Client: The target is an archaeal DUF2203 family protein: MSSEEGRILSTSFGSSNQGENHLFTPQEATRMLPDVREKMKALIEKKKLLDAQKDEVERYNLIGLRTDGSIEKAKRLDFLAEDMMKTIRELEDLGLTVRDIDFGLVDFPAERYGEKVFLCWRYGEEEVGYWHRPEEGFGGRRALKNQLVSPYLVS

The starting minibinder is: SFEERLVARRLERLERLEGSPSYSIFQRFYADLIGDDPRFRGVREGLLAAADRAAEAQIAKEVEEGRR

The two are predicted to dock like this:
């Protein structure tokens, strides 16, 4: 047992390269969307359930039943948190980064004209159709199809 | 107390996730679980500030990696 094993998702040093340095093409990223979409849907739904359980606890506190409610609350919330973290780590194992659960935002590492960038996808979009530089984020993302000379980001 | 031990265990779990590109999301999760409990307001505020720093550090790392 060690925190090192939990952080790497495997039981050995040699597994730290999984998902590292893989660069996606827009077509490859879009092909992954059935799985990515399903996982993001689950995250969003579990976040709503977590929020609802927090509201239940607030009502419980108002009626003064703190001790029993606190234990049961802790178990339910910890179970949800652990399950959500497992899903995020599964997405990281695919080589992706979850940027925001409520907004449904996921980045795929990619390369554009030799520069490392991210393909950007938001839950609900039919395809991976945007990109941005690391420092630009969602707010600075650009459409792949709007470029006059628009080769694939990975050449 | 029970609540103090609970928060301590949650922070220990969080530490094991350090290094994840999504670490700031995990930090915000645990801040959310604490909520507005006045006994732990300082812990919550510290986690949110640390999450902002972790998010900035992750972007800086990604920028540096992109310059190669």
């Amino acid at each position: 047992m060690s925190s090192e094993e939990g952080r790497i998702l495997s039981t050995s040093f040699g597994s730290s390269n999984q998902g590292e340095n893989h660069l996606f093409t827009p077509q490859e990223a879009t092909r992954m969307l059935p799985d990515v979409r399903e996982k993001m849907k689950a995250l969003i739904e579990k976040k709503k359930l977590l929020d609802a359980q927090k509201d239940e606890v607030e009502r419980y506190n108002l009626i003064g039943l703190r001790t029993d409610g606190s234990i049961e609350k802790a178990k339910r919330l910890d179970f949800l948190a652990e399950d959500m973290m497992k899903t995020i780590r599964e997405l990281e194992d695919l080589g992706l980064t979850v940027r925001d659960i409520d907004f449904g935002l996921v980045d795929f590492p990619a390369e554009r004209y030799g520069e490392k960038v991210f393909l950007c996808w938001r839950y609900g979009e039919e395809e991976v159709g945007y990109w941005h530089r690391p420092e630009e984020g969602f707010g600075g993302r650009r459409a792949l199809k709007n470029q006059l000379v628009s080769p694939y980001l990975v050449s | 107390s029970f609540e103090e031990r609970l928060v301590a265990r949650r922070l220990e779990r969080l530490e094991r996730l350090e290094g994840s590109p999504s670490y700031s999301i995990f930090q915000r999760f645990y801040a959310d679980l604490i909520g507005d409990d006045p006994r732990f307001r300082g812990v919550r505020e510290g986690l949110l500030a640390a999450a902002d720093r972790a998010a900035e550090a992750q972007i800086a790392k990604e920028v540096e990696e992109g310059r190669r």

How does it sit?

Consultant: Its first helix presents Arg10 and Arg13 to target Asp78 and Glu82. Its second lays Ile25, Phe26 and Phe29 against a hydrophobic patch around target Met85 and Ile88. Binder Ser22 hydrogen-bonds to target Glu92, and Glu62, on the third helix, pairs with target Arg99. All structures and binding changes here are computed, with none confirmed by measurement.

Client: Is the Leu6→Arg/Glu18→Pro/Phe29→Ile/Arg41→Ala mutant predicted to bind more strongly?

Consultant: No, it appears to bind far more weakly. Phe29 lies against target Lys47, Met84, Met85 and Ile101; isoleucine keeps only Lys47, and the binder shifts. The other new residues make no lasting contact, though proline could disturb the first helix.

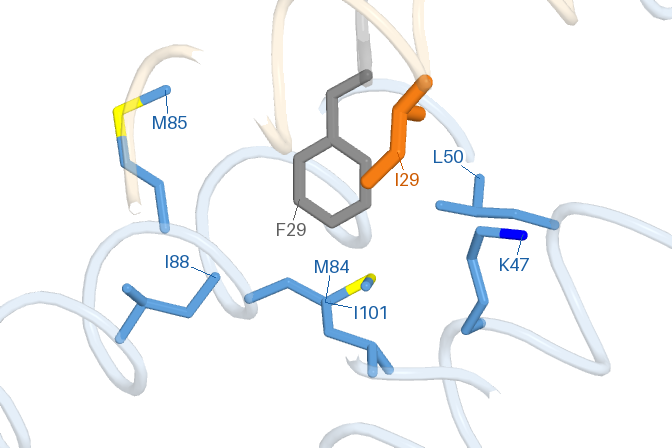
Phe29→Ile near target Lys47, Met84 and Met85, with the old side chain gray, the new orange and the target blue. Here and below, any dashes link polar atoms that lie close in one sampled model; a bond that most other predictions lack is treated as absent in the text.

Client: What happens to binding with Leu6→Phe/Arg13→Tyr?

Consultant: Predicted binding gets much weaker. Tyr13 only grazes target Glu82, giving up arginine's salt bridges to it and Asp78, while Phe6 remains peripheral. This acidic patch probably prefers a positive partner.

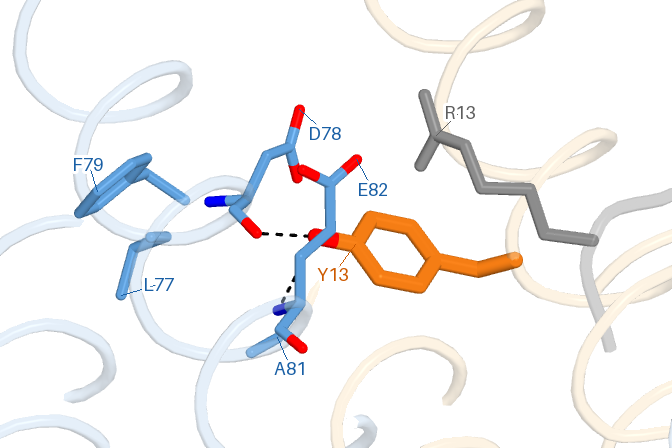
Arg13→Tyr near target Asp78 and Glu82.

Client: Is Pro21→His/Phe29→Trp/Asp32→Gln/Gly66→Trp a poorer binder than the working design?

Consultant: Yes, far poorer in the prediction. His21 and Trp66 add contacts, but Gln32 loses the salt bridge to target Lys54, and Trp29 trades target Met85 for Leu50. Its bulk may explain why the binder shifts, pulling Ile25 off target Val98 and Arg99.

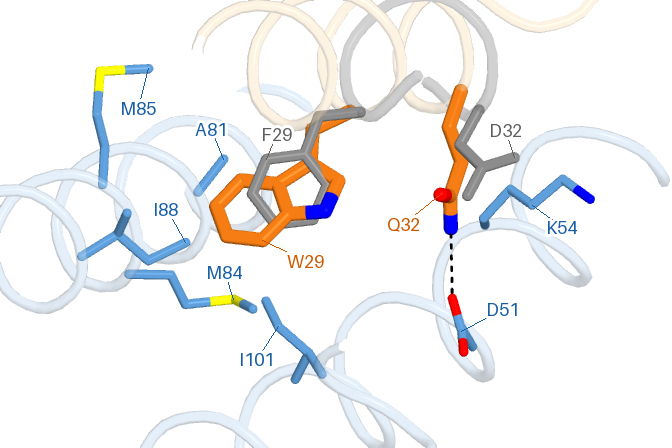
Phe29→Trp/Asp32→Gln near target Lys54, Met84 and Ile101.

Client: True or false: Leu6→Val/Leu33→Arg would favor binding.

Consultant: False; it is predicted to disfavor binding strongly. No reliable arrangement emerges, so new contacts are unknown. Leu33 rests against target Leu77, plausibly a poor place for a charge.

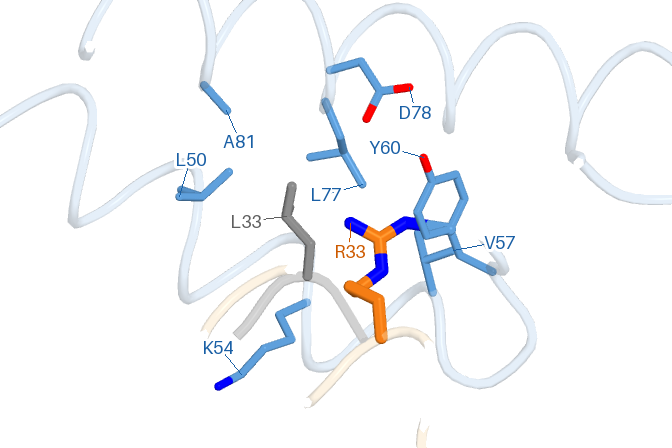
Leu33→Arg near target Leu77 and Ala81.

Client: Is Phe26→Leu/Phe29→Trp/Val63→Phe/Glu65→Thr predicted to bind more strongly?

Consultant: No, much more weakly. Leu26 loses target Ile88, and Trp29 leaves Met84 and Met85 to hydrogen-bond with target Asp51. Binder Ile25 is dislodged again, suggesting that tryptophan fits poorly nearby.

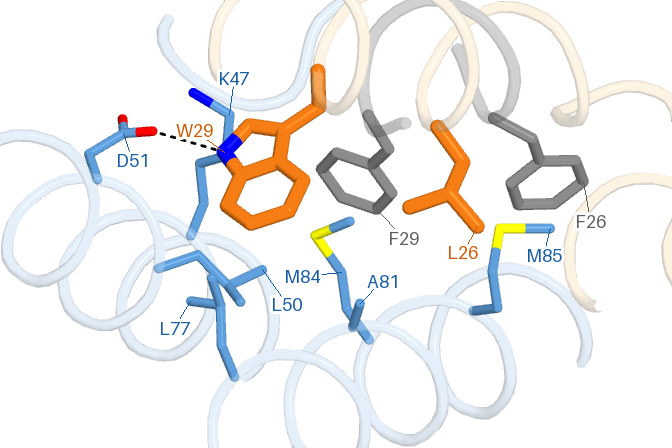
Phe26→Leu/Phe29→Trp near target Asp51, Met84 and Met85.

Client: What if we go with Arg10→Lys/Phe29→Ile?

Consultant: Predicted binding improves, and this becomes the working design. Lys10 keeps the salt bridge to target Asp78, while Ile29 settles against target Ala81 and Met84. Binder Tyr30 gains a hydrogen bond to target Glu82. The smaller side chain may let the helix reseat, but isoleucine also appeared in a much weaker mutant, so context matters.

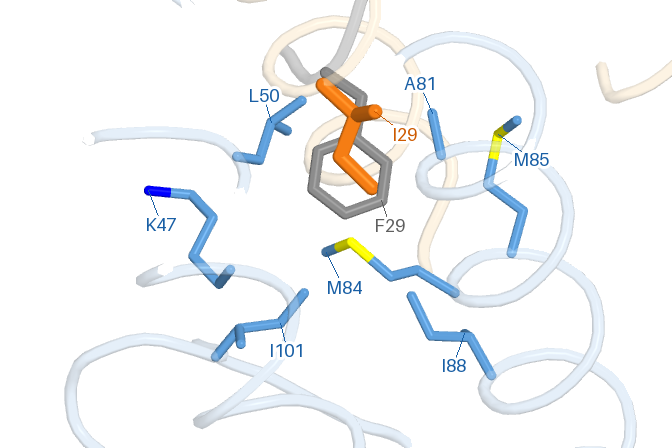
Phe29→Ile near target Ala81 and Met84.

Client: Is Glu3→Leu/Leu17→Ala/Asp32→Asn/Glu62→Phe a poorer binder?

Consultant: Yes, it is predicted to be far poorer. Phe62 spreads across the surface around target Phe118, but binder positions 3, 32 and 62 lose salt bridges to target Arg66, Lys54 and Arg99, respectively. Extra nonpolar contact apparently cannot compensate.

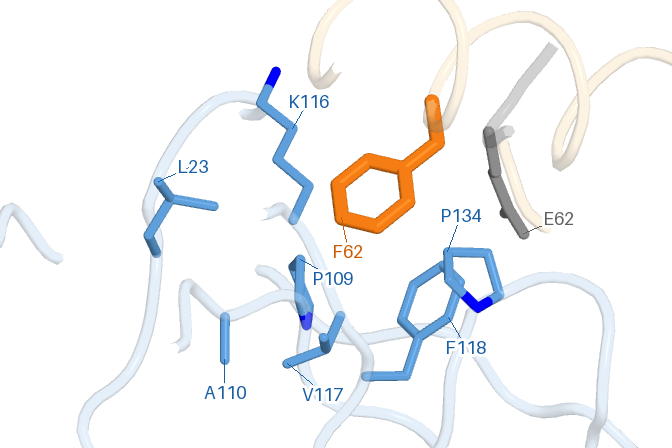
Glu62→Phe near target Lys116, Phe118 and Pro134.

Client: True or false: Gly19→Lys/Glu62→Leu would favor binding.

Consultant: False; modelled binding falls sharply. Leu62 still meets target Phe118 and Pro134 but cannot pair with Arg99. Binder position 19 stays clear of the target, making the lost charge pair the likelier cause.

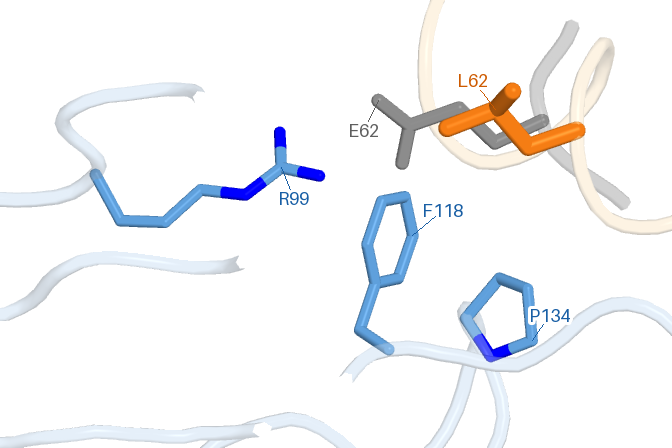
Glu62→Leu near target Arg99, Phe118 and Pro134.

Client: Is Arg13→Tyr/Ile25→Tyr/Phe26→Trp/Asp36→Tyr predicted to bind more strongly?

Consultant: No, far more weakly. Tyr13 forfeits the salt bridge to target Glu82, and Tyr25 loses target Val98 and Arg99. Trp26 and Tyr36 add contacts, but the binder shifts, perhaps crowded by the larger rings.

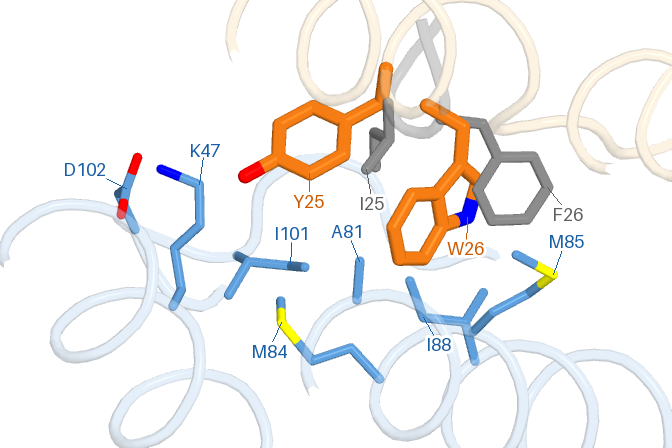
Ile25→Tyr/Phe26→Trp near target Met85, Ile88 and Ile101.

Client: What happens with Arg16→Glu/Ser22→Ala/Phe26→Met/Arg53→Glu?

Consultant: Predicted binding gets much weaker, with no dependable placement. Alanine lacks the hydroxyl that serine offers target Glu92, and methionine replaces a ring lying against target Met85 and Ile88. Neither arginine contacts the target steadily, but reversing both charges could matter.

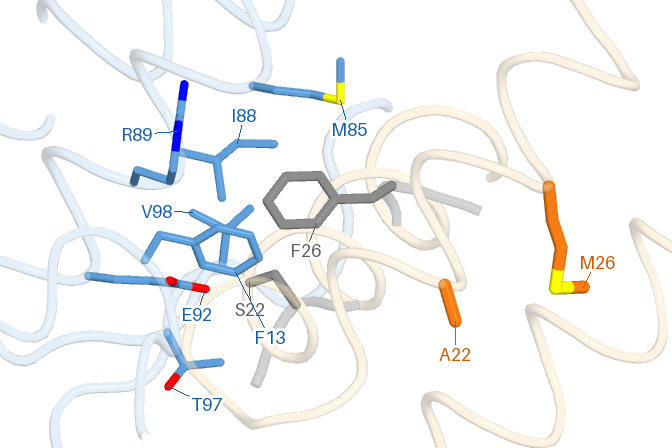
Ser22→Ala/Phe26→Met, overlaid on the earlier design's pose, near target Ile88 and Glu92.

Client: Is Glu3→Leu/Glu18→Gln/Phe26→Tyr/Glu62→Asn a poorer binder?

Consultant: No, it is predicted to be equivalent, so the working design stays. Tyr26 keeps target Met85 and Ile88 and adds a hydrogen bond to Glu92. That, or new contacts along the binder's first helix, may offset the lost salt bridges to target Arg66 and Arg99.

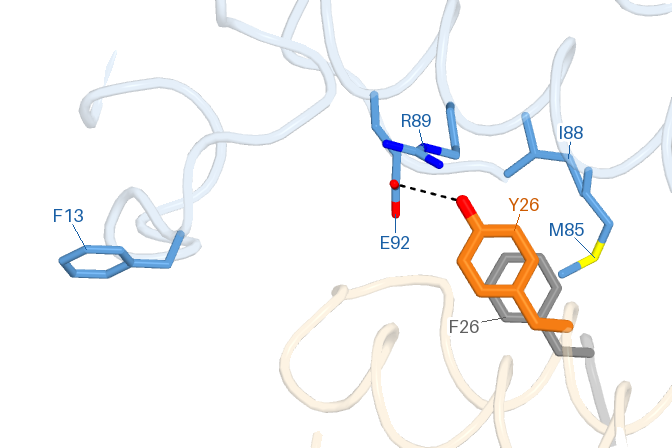
Phe26→Tyr near target Met85, Ile88 and Glu92.

Client: True or false: Ser22→Ala/Phe26→Met alone would favor binding.

Consultant: False; predicted binding is about the same, and neither is kept. Ala22 retains the backbone hydrogen bond to target Glu92 and touches Ile88, while Met26 holds target Met85. The earlier collapse therefore seems to require Arg16→Glu, Arg53→Glu or both.

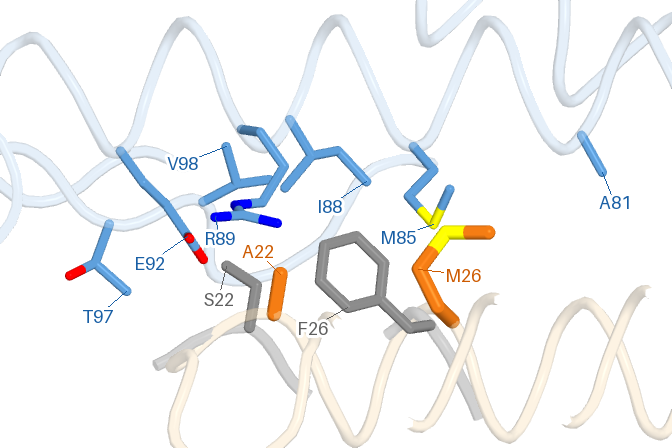
Ser22→Ala/Phe26→Met near target Met85, Ile88 and Glu92.

Client: Is Lys10→Asp/Glu62→Gln predicted to bind more strongly?

Consultant: No, far more weakly. Asp10 faces target Asp78 with a like charge, and Gln62 offers target Arg99 a hydrogen bond in place of a salt bridge. Both probably cost something, although binder Arg9 and Arg13 now reach Asp78.

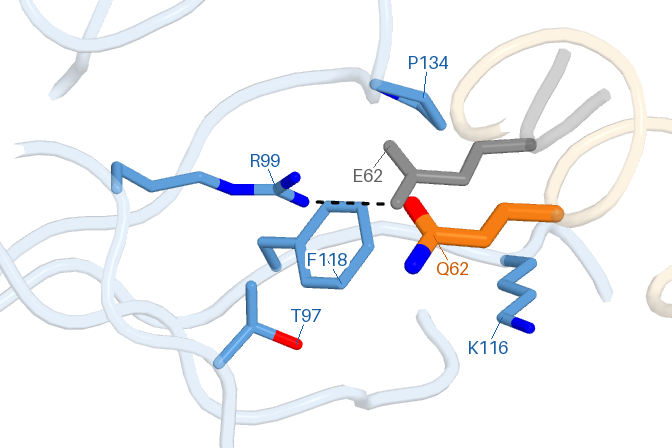
Glu62→Gln near target Arg99 and Phe118.

Client: What happens with Leu17→Gln/Tyr23→Phe/Phe26→Gln/Gln27→Leu?

Consultant: Predicted binding gets weaker. Gln26 keeps target Met85 but loses Ile88, while the other new residues make little or no contact. Methionine also lost Ile88 without an overall penalty, so glutamine's polarity may be the problem.

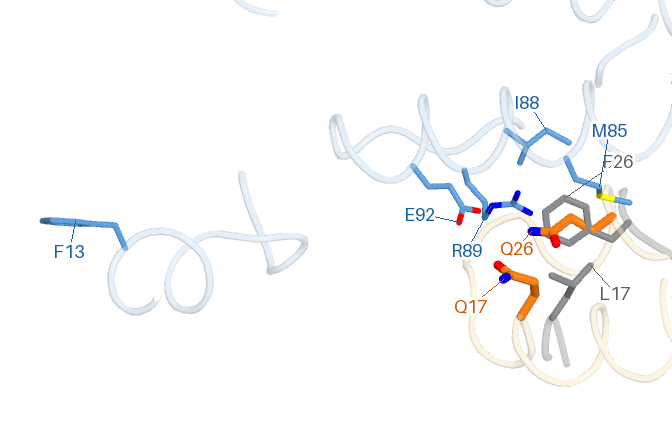
Leu17→Gln/Phe26→Gln near target Met85, Ile88 and Arg89.

Client: Is Asp37→Asn/Glu62→Leu a poorer binder?

Consultant: Yes, far poorer by prediction. Leu62 keeps only target Phe118, losing Arg99 and Pro134. Asp37 merely brushed target Asn61, so suspicion again falls on the leucine.

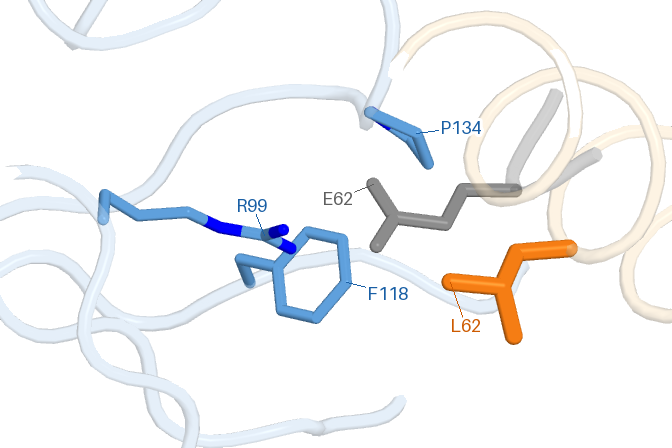
Glu62→Leu near target Arg99, Phe118 and Pro134.

Client: True or false: Arg13→Lys/Arg16→Glu/Gly19→Asp/Ile25→Leu would favor binding.

Consultant: True in the prediction, and all carry into the working design. Lys13 preserves the salt bridge to target Glu82. Leu25 keeps target Val98 and Arg99 while exchanging Ile101 for Ile88, possibly a snugger fit. Glu16 and Asp19 make no lasting contact, and no single substitution can be credited.

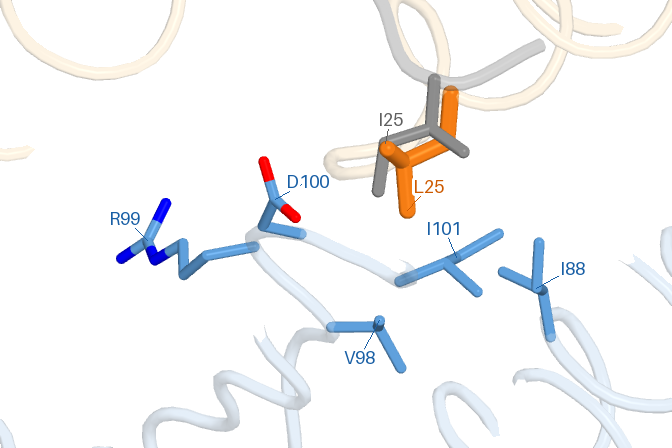
Ile25→Leu near target Ile88, Val98 and Arg99.

Client: Is Lys10→Arg/Glu62→Gln predicted to bind more strongly?

Consultant: No, more weakly. Lys10 now bridges target Asp78 and Glu82, whereas arginine reaches only Asp78. Gln62 keeps target Phe118 and Pro134 but loses Arg99. Either loss could contribute.

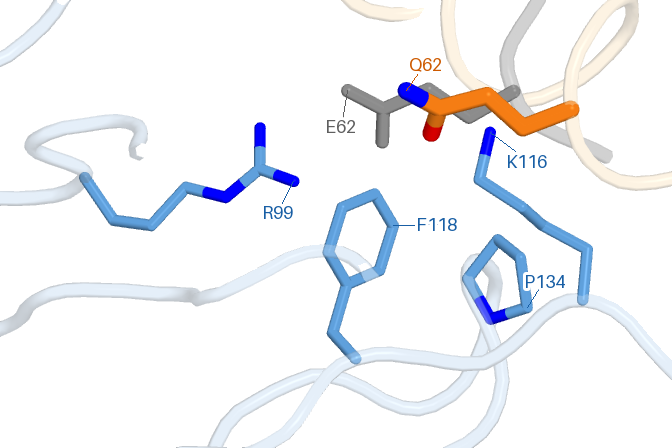
Glu62→Gln near target Arg99, Phe118 and Pro134.

Client: Which design comes out best?

Consultant: The one carrying Arg10→Lys/Arg13→Lys/Arg16→Glu/Gly19→Asp/Ile25→Leu/Phe29→Ile, predicted to bind far better than the start, with a confidently modelled interface: SFEERLVARKLEKLEELEDSPSYSLFQRIYADLIGDDPRFRGVREGLLAAADRAAEAQIAKEVEEGRR

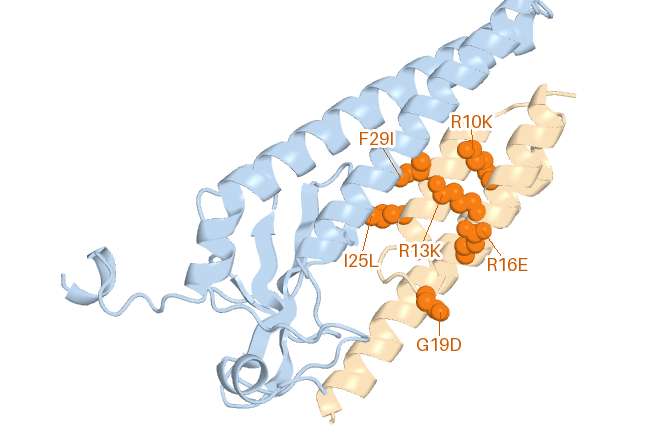
The final complex, with the target pale blue, the binder pale orange and side chains differing from the start as orange spheres.

Client: So what does this target want?

Consultant: The predictions favor a hydrophobic center flanked by complementary charges. Binder Leu25, Phe26, Ile29 and Leu33 cover target Leu77, Ala81, Met84, Met85, Ile88 and Val98. Medium aliphatic side chains suit positions 25, 29 and 33, while 26 also appears to tolerate tyrosine or methionine.

Around them, the predictions favor lysines at binder positions 10 and 13 for target Asp78 and Glu82, aspartate at 32 for target Lys47 and Lys54, and glutamate at 62 for target Arg99. Binder position 22 holds target Glu92, apparently even without its hydroxyl.

They disfavor mutants with bulky aromatics at 25 or 29, glutamine at 26, arginine at 33, no positive charge at 10 or 13, or a hydrophobic residue at 62. Because the substitutions come in groups, each preference remains an inference.